# Fitting a nanobody to a mixed-charge site on flavin reductase

How does a binder grip a surface where acidic and basic side chains sit among small hydrophobic patches? It has to cover the greasy parts while finding partners for the polar groups it takes away from water. That is the problem posed by this site on a Chloroflexota flavin reductase.

Target sequence: MDPKIKKQVLRTFTYGLYAISCADEGEVNIFTANWLTQASFDPPLVAVSIENVSKSLPMILHSRIFTINVLRSGGRELAGKLGKSALQQPDKLAGIGFEVGANGCPILREALAWVACEIRHTVEAGDSTLVVGEVVDVGMQGEGQPLTMAEAGFKHAG

Starting nanobody: QVQLQESGGGLVQPGSSLRLSCAASGFTFSESDMHWVRQAPGKGPEWVSIIFKINNLTNYATSVKGRFSISRDNPSKTLYLQMNSLRPEDSAVYYCARDPGGVPRYRRRGAYDYRGQGTQVTVSS

This is the structural model for those sequences.
Amino acid sequence: MDPKIKKQVLRTFTYGLYAISCADEGEVNIFTANWLTQASFDPPLVAVSIENVSKSLPMILHSRIFTINVLRSGGRELAGKLGKSALQQPDKLAGIGFEVGANGCPILREALAWVACEIRHTVEAGDSTLVVGEVVDVGMQGEGQPLTMAEAGFKHAG
Amino acid sequence: QVQLQESGGGLVQPGSSLRLSCAASGFTFSESDMHWVRQAPGKGPEWVSIIFKINNLTNYATSVKGRFSISRDNPSKTLYLQMNSLRPEDSAVYYCARDPGGVPRYRRRGAYDYRGQGTQVTVSS
Repeated sequence: MDPKIKKQVLRTFTYGLYAISCADEGEVNIFTANWLTQASFDPPLVAVSIENVSKSLPMILHSRIFTINVLRSGGRELAGKLGKSALQQPDKLAGIGFEVGANGCPILREALAWVACEIRHTVEAGDSTLVVGEVVDVGMQGEGQPLTMAEAGFKHAG
Repeated sequence: QVQLQESGGGLVQPGSSLRLSCAASGFTFSESDMHWVRQAPGKGPEWVSIIFKINNLTNYATSVKGRFSISRDNPSKTLYLQMNSLRPEDSAVYYCARDPGGVPRYRRRGAYDYRGQGTQVTVSS
């Protein structure tokens, strides 16, 4: 398989941009994600693929919760900031407005919407873990359009 | 019946290392997330570390991160905790525990399925 063509083809997928937040043992974290989809209507499930090297993955697996923040159009710089390594930016939330949700996960004030999730399944997925969460609560935060990978110019795929 | 047997504790000086073991039986060890928890005299239980059944993922309490290492051997049904650079604050009875699964931790009461008699770690200056 040609690696250049594989990368080109997989980058033709349409992706949204989200910030996934977590809370575990008194610590919170957040990261930008694009490998996310709805997976079921009943029960309402989402699936997100999270790299095994992510600091947040062990937190999510231990707490069994996460919250999806749907980023707004125009939010490229925020998405970029939240996509940096926790080792390089230990305080990603500095200067960012957020509320703490009922499950303890940050909800960004700038988010278009939020989705509180509880883990139901996990699957080994090569260098990543596929996490299936049940939607247990949701909210809209005003009007607007969601941020996409196309708008942001990010290429995390392929 | 679920059984957990901790061992490997002792009296050591600050900066020393110890390796704790936990022998497990009565459940499918390889399908369980496993914890180390410690309890000092007069204090409530303190979570120390978890090793997940999936992808050899681990996590640690901030107080031990970088010093402690959790591992498991599924064929022998044994959980380990390597404790390096021990401090007087690490003195406690250490217990292994099976994660009960299912419910998110912020909604759980009674954090863990089982623990054995524990193993005493004493770090004395």

All structures and binding outcomes here are computed, not measured. Numbering is sequential along each chain and follows no antibody scheme.

## 1. Asn56→Gly/Asn59→Ser

In the binder's CDR2, Asn56 has no lasting target contact, while Asn59 rests against target Pro58. The mutant is predicted to bind better and becomes the best design so far, so both edits carry forward.

Ser59 only grazes Pro58 and Gly56 gains no partner, so contacts don't explain the improvement. Glycine may ease the loop's turn, but neither edit is tested alone.

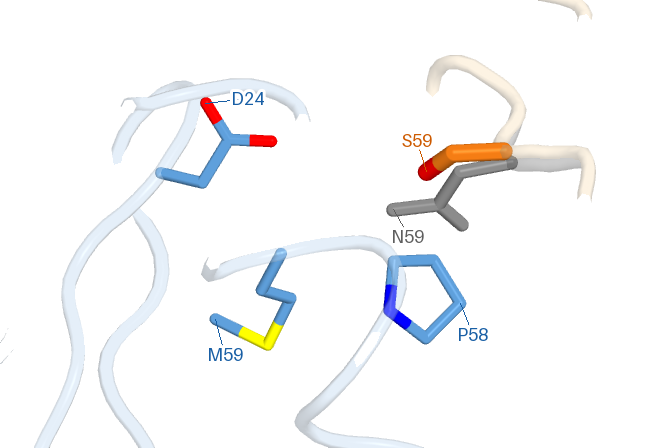
Asn59→Ser near target Asp24, Pro58 and Met59, with the old side chain gray, the new one orange and target residues blue. Each close-up shows one of several predicted models, with close polar atoms joined by dashes; the description keeps to bonds found in a majority of the models.

## 2. Lys53→Ala/Gly110→Asn

Neither Lys53 in CDR2 nor Gly110 in CDR3 consistently touches the target. Predicted binding is essentially unchanged, and the pair is not adopted.

The replacements find no partners either. Binder Gly102 loses its backbone hydrogen bond to target Arg64, with no evident net cost.

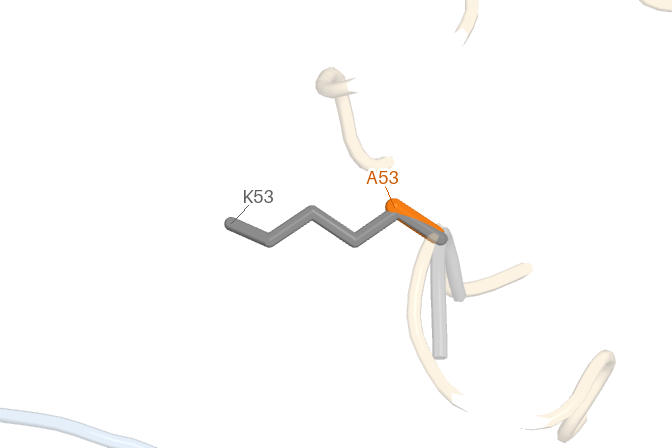
Lys53→Ala, with no target residue near enough to draw.

## 3. Ile50→Leu/Ser59→Met/Gly101→Asn

In CDR2, Ile50 lies against target His62 and Ser59 brushes target Pro58, while CDR3's Gly101 just reaches target Arg64. The modelled interface deteriorates sharply.

Leu50 and Met59 both contact His62, and Asn101 still only skims Arg64. Binder Asp33 and Asp99 gain salt bridges to Arg64, but Gly102 loses its bond there, and framework Trp47 leaves target Glu25 and His62. Crowding around His62 may cost more than the new charge pairs repay.

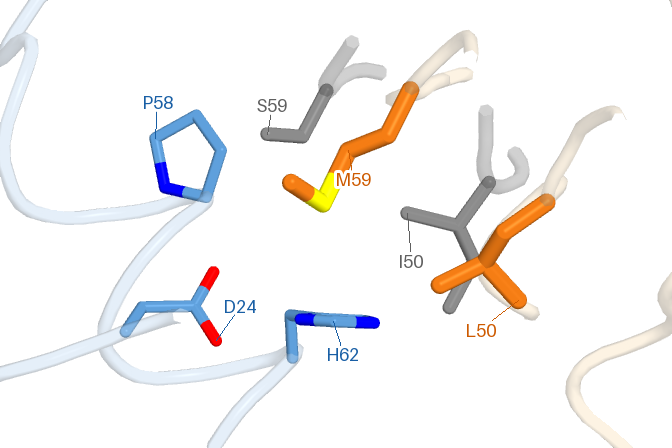
Ser59→Met and Ile50→Leu beside target Asp24, Pro58 and His62.

## 4. Ser32→Ala/Gly110→Asn/Ala111→Leu

Ser32 in CDR1 and Gly110 and Ala111 in CDR3 all lack stable target contacts. The combination is computed to be about neutral and is not kept. The new residues also stay unengaged, which fits that result.

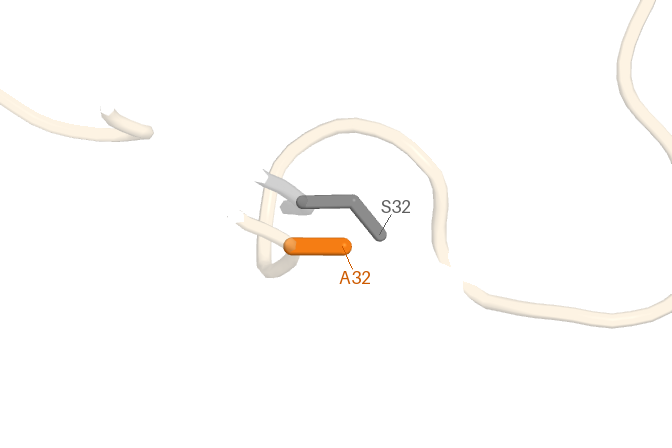
Ser32→Ala, with no target residue in drawing range.

## 5. Asn55→Arg/Gly101→Leu/Pro104→Leu

CDR2's Asn55 hydrogen-bonds to target Asn52 and Thr129 and leans on Glu124. In CDR3, Gly101 grazes target Arg64, and Pro104 sits against target Ile65 and Glu118. This mutant is predicted to bind far worse.

No reliable bound arrangement emerges. Arginine may be too long for the asparagine's polar niche, and losing proline may loosen CDR3.

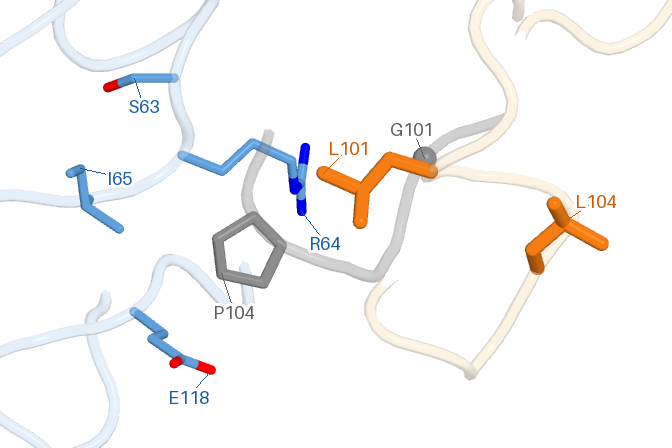
Pro104→Leu and Gly101→Leu overlaid on the earlier design's pose, with target Ser63, Arg64, Ile65 and Glu118.

## 6. Ile54→Ala/Asn55→Leu/Arg105→Asp

Binder Ile54 lies along the target strand from Thr122 to Glu124, next to the hydrogen-bonding Asn55. CDR3's Arg105 forms a salt bridge with target Glu25, hydrogen-bonds to His62 and pairs backbones with Ser63. Together the edits are computed to be strongly unfavorable.

The binder cannot be placed with confidence. Each edit is a plausible cause: alanine covers less strand, leucine's side chain cannot hydrogen-bond, and aspartate could repel Glu25.

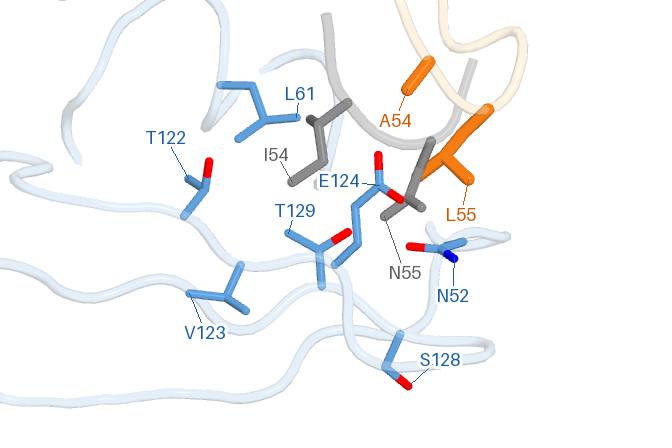
Asn55→Leu and Ile54→Ala near target Asn52, Thr122, Val123, Glu124 and Thr129.

## 7. Asn55→His/Leu57→Asn/Gly102→Tyr

Binder Asn55 bonds to target Asn52 and Thr129, and binder Leu57 touches Asn52 and the target's own Leu57. In CDR3, Gly102 offers its backbone to target Arg64. Predicted binding is much worse.

The pose is uncertain. Likely liabilities include a polar amide facing the target's leucine and rings replacing compact residues.

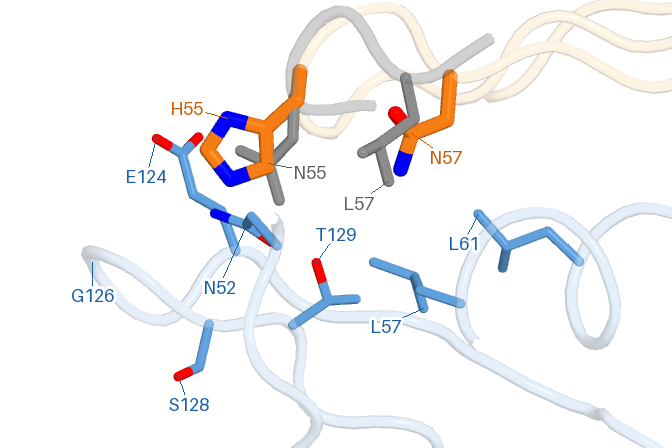
Asn55→His and Leu57→Asn with target Asn52, Leu57, Glu124 and Thr129.

## 8. Ile50→Pro/Phe52→Tyr

Both CDR2 residues face a target helix: Ile50 meets His62, and Phe52 covers Pro58, Leu61 and His62. The modelled interface deteriorates severely.

There is no dependable pose to inspect. Proline could disrupt the binder strand's hydrogen bonding, while tyrosine could bury a hydroxyl without a partner.

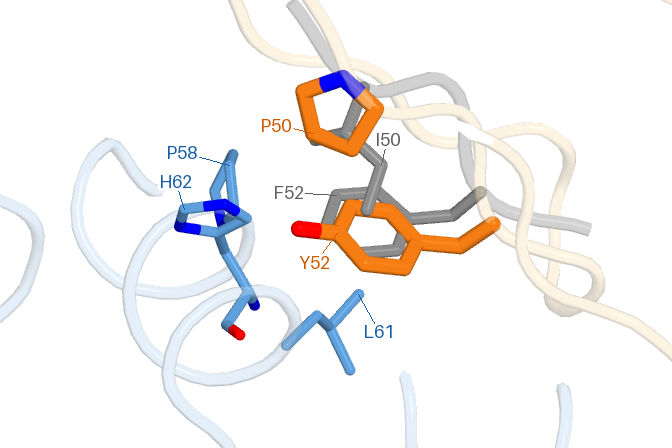
Phe52→Tyr and Ile50→Pro beside target Pro58, Leu61 and His62.

## 9. Leu57→Ser/Gly102→Tyr

Binder Leu57 rests on target Asn52 and Leu57, and binder Gly102 bonds to target Arg64. The pair is computed to be highly unfavorable.

The binding mode is unresolved. As in mutant 7, a polar residue at 57 may forfeit hydrophobic packing, but both mutants also carry Tyr102, so the effects cannot be separated.

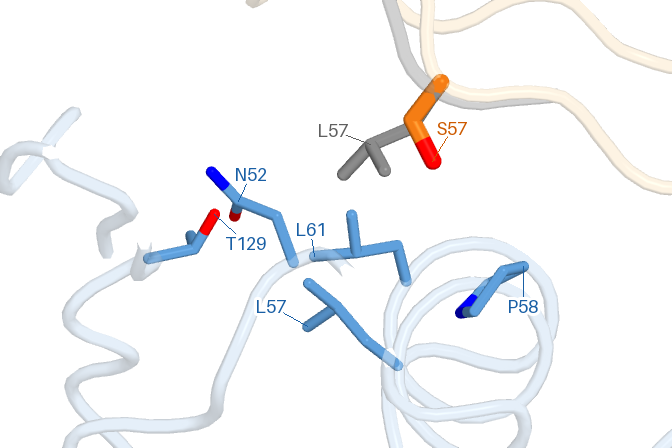
Leu57→Ser overlaid on the earlier design's pose, near target Asn52, Leu57, Pro58 and Leu61.

## 10. Phe52→Trp/Asn55→Lys

Binder Phe52 covers the target helix, while Asn55 links target Asn52 and Thr129. With both replaced, the nanobody is predicted to bind far worse.

No convincing complex results. Tryptophan may overfill the space against the helix, and lysine, though opposite in charge to nearby target Glu124, cannot both donate and accept hydrogen bonds as an amide does.

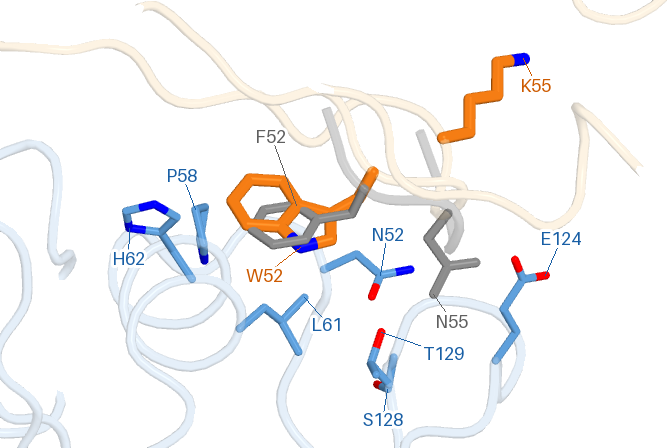
Phe52→Trp and Asn55→Lys with target Asn52, Pro58, Leu61, His62 and Glu124.

## 11. Ile54→Lys/Tyr106→Asn

Binder Ile54 contacts target Thr122 through Glu124, and CDR3's Tyr106 lies against target Ile65 and Asn103. The modelled interface deteriorates greatly.

The binder's placement is doubtful. Both edits exchange a largely nonpolar packing surface for a water-loving group, which probably makes burial less rewarding.

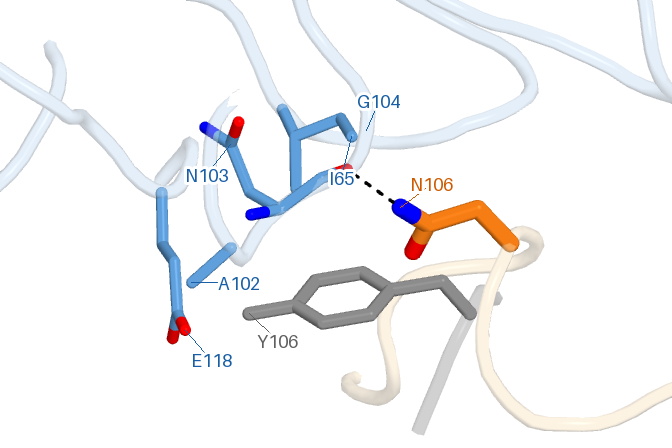
Tyr106→Asn near target Ile65, Ala102, Asn103 and Glu118.

## 12. Ile54→Val/Asn55→Gly

These CDR2 neighbors supply the packing along target Thr122 to Glu124 and the hydrogen bonds to Asn52 and Thr129. Shortening both is computed to be very unfavorable.

No trustworthy pose is found. Valine removes only one carbon while glycine removes the whole side chain, so the lost amide is the likelier cause, though it is not isolated.

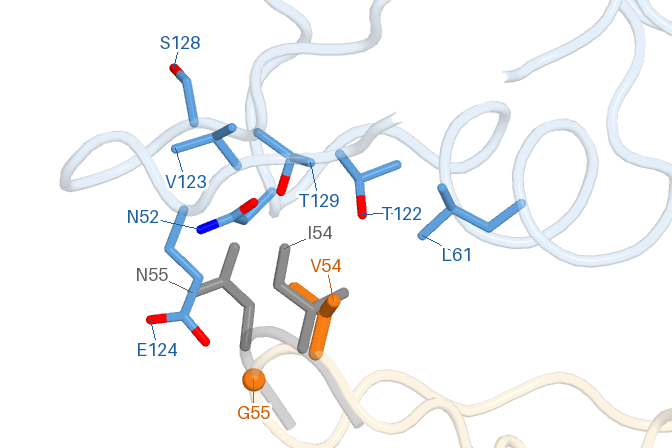
Ile54→Val and Asn55→Gly beside target Asn52, Thr122, Val123, Glu124 and Thr129.

## 13. Asn55→Tyr/Gly102→Tyr

Binder Asn55 bonds through its side chain to target Asn52 and Thr129, and Gly102 through its backbone to target Arg64. The mutant is predicted to bind worse.

The pose shifts. Tyr55 touches target Asn52 and Glu124 and hydrogen-bonds to the backbone of Ala125, Gly126 and Ser128. Tyr102 meets target Arg64 and Ile119 through His121. Binder Asp33 and Asp99 gain salt bridges to Arg64, and binder Arg105 gains a backbone bond to target Glu118.

However, binder Pro104 leaves target Ile65 and Glu118, and Arg105 loses its salt bridge to target Glu25. Accommodating the rings apparently trades well-fitted contacts for less useful ones.

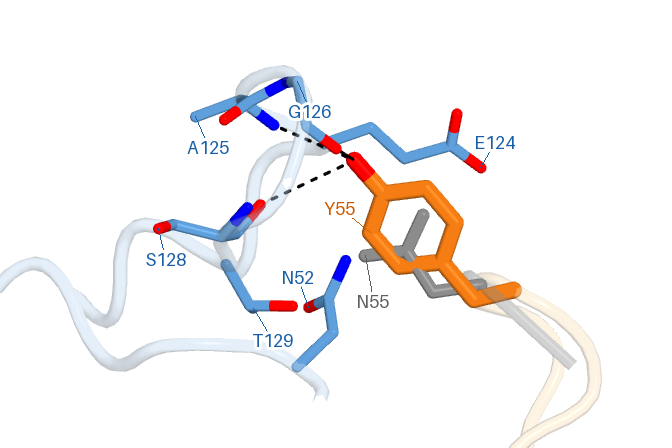
Asn55→Tyr with target Asn52, Glu124, Ala125, Gly126 and Ser128.

## 14. Lys53→Ala/Gly110→Asn/Ala111→Leu

Lys53 in CDR2 and Gly110 and Ala111 in CDR3 have no persistent target partners. This mutant is predicted to bind far better and becomes the best design so far, with all three edits carried forward.

The new residues have no steady partners either, so contacts leave the gain unexplained. Only Leu111 distinguishes this mutant from mutant 2, yet it also appears in the neutral mutant 4, which has Lys53 and Ala32. The benefit therefore seems to depend on the combination, perhaps through loop shape.

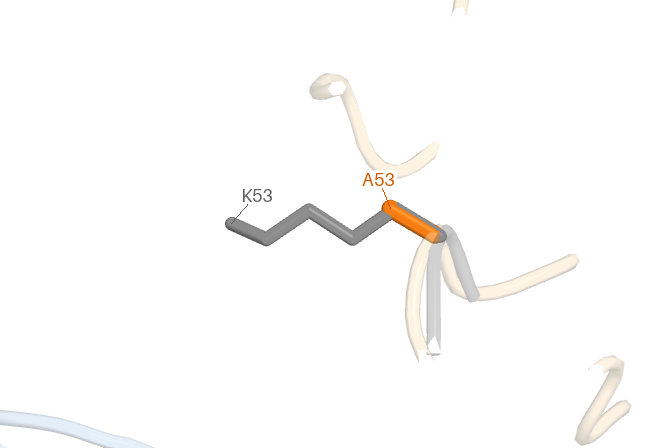
Lys53→Ala, with no target residue close enough to show.

## 15. Gly102→Glu/Arg105→Ser/Arg108→Glu

In CDR3, Gly102 bonds to target Arg64, and Arg105 engages target Glu25, His62 and Ser63. Binder Arg108 sits near the similarly charged Arg64. The edits are computed to be strongly unfavorable.

The complex has no well-defined pose. Glutamate could in principle relieve repulsion near Arg64, but losing the Arg105 side chain or Gly102's flexibility may outweigh that.

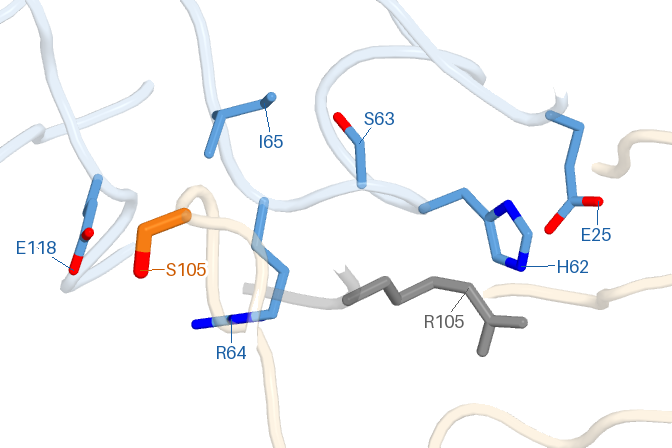
Arg105→Ser overlaid on the earlier design's pose, with target Glu25, His62, Ser63 and Arg64.

## 16. Ile54→Val/Tyr106→Arg

Binder Ile54 lines target Thr122 through Glu124, and Tyr106 covers target Ile65 and Asn103. The modelled interface deteriorates substantially.

Val54 touches target Leu61, Thr122, Glu124 and Thr129 but no longer Val123, and binder Asn55 adds hydrogen bonds to target Glu124 and Ser128. Arg106 contacts Asn103 and bonds to its backbone but misses Ile65. The added polar bonds probably fail to repay the lost hydrophobic packing.

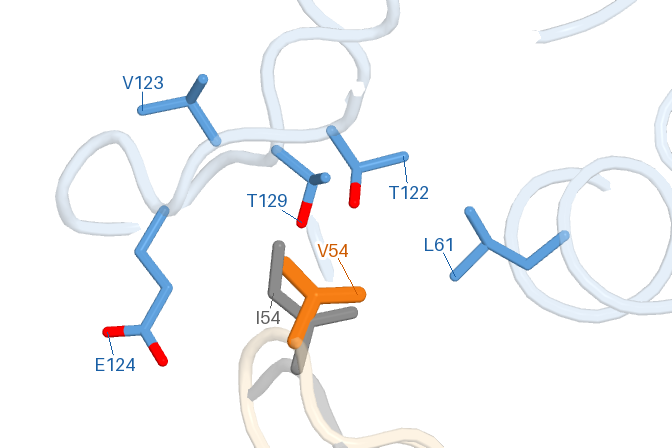
Ile54→Val among target Leu61, Thr122, Val123, Glu124 and Thr129.

## What this target wants from a binder

The overall best is mutant 14, which carries Lys53→Ala/Asn56→Gly/Asn59→Ser/Gly110→Asn/Ala111→Leu and is predicted to bind far better than the starting nanobody.

Final sequence: QVQLQESGGGLVQPGSSLRLSCAASGFTFSESDMHWVRQAPGKGPEWVSIIFAINGLTSYATSVKGRFSISRDNPSKTLYLQMNSLRPEDSAVYYCARDPGGVPRYRRRNLYDYRGQGTQVTVSS

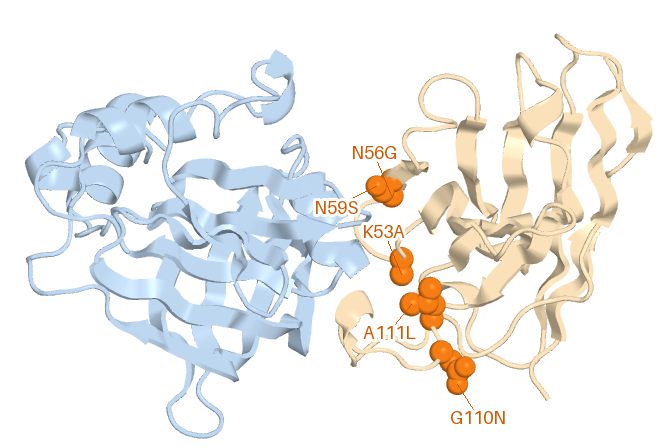
The final complex, with the target pale blue, the binder pale orange and side chains that differ from the start as orange spheres.

The predictions favor hydrophobic binder residues against the target helix from Leu57 to His62: Trp47, Ile50, Phe52 and Leu57. Beside them, they favor branched Ile54 along the target strand and a compact amide, Asn55, between target Asn52 and Thr129.

In CDR3, they favor small Gly102 beside target Arg64, the rings of Pro104 and Tyr106 over target Ile65, and positive Arg105 and Arg107 opposite target Glu25 and Glu118, respectively. Since every mutant combines edits, these individual preferences are inferences, and those for Trp47 and Arg107 rest on modelled contacts alone.

The predictions disfavor making the packing residues polar, adding bulk at binder positions 55 and 102, or giving up established contacts for extra salt bridges. The computed gains come from combinations at the edge of the interface or outside it, with the central contacts left intact.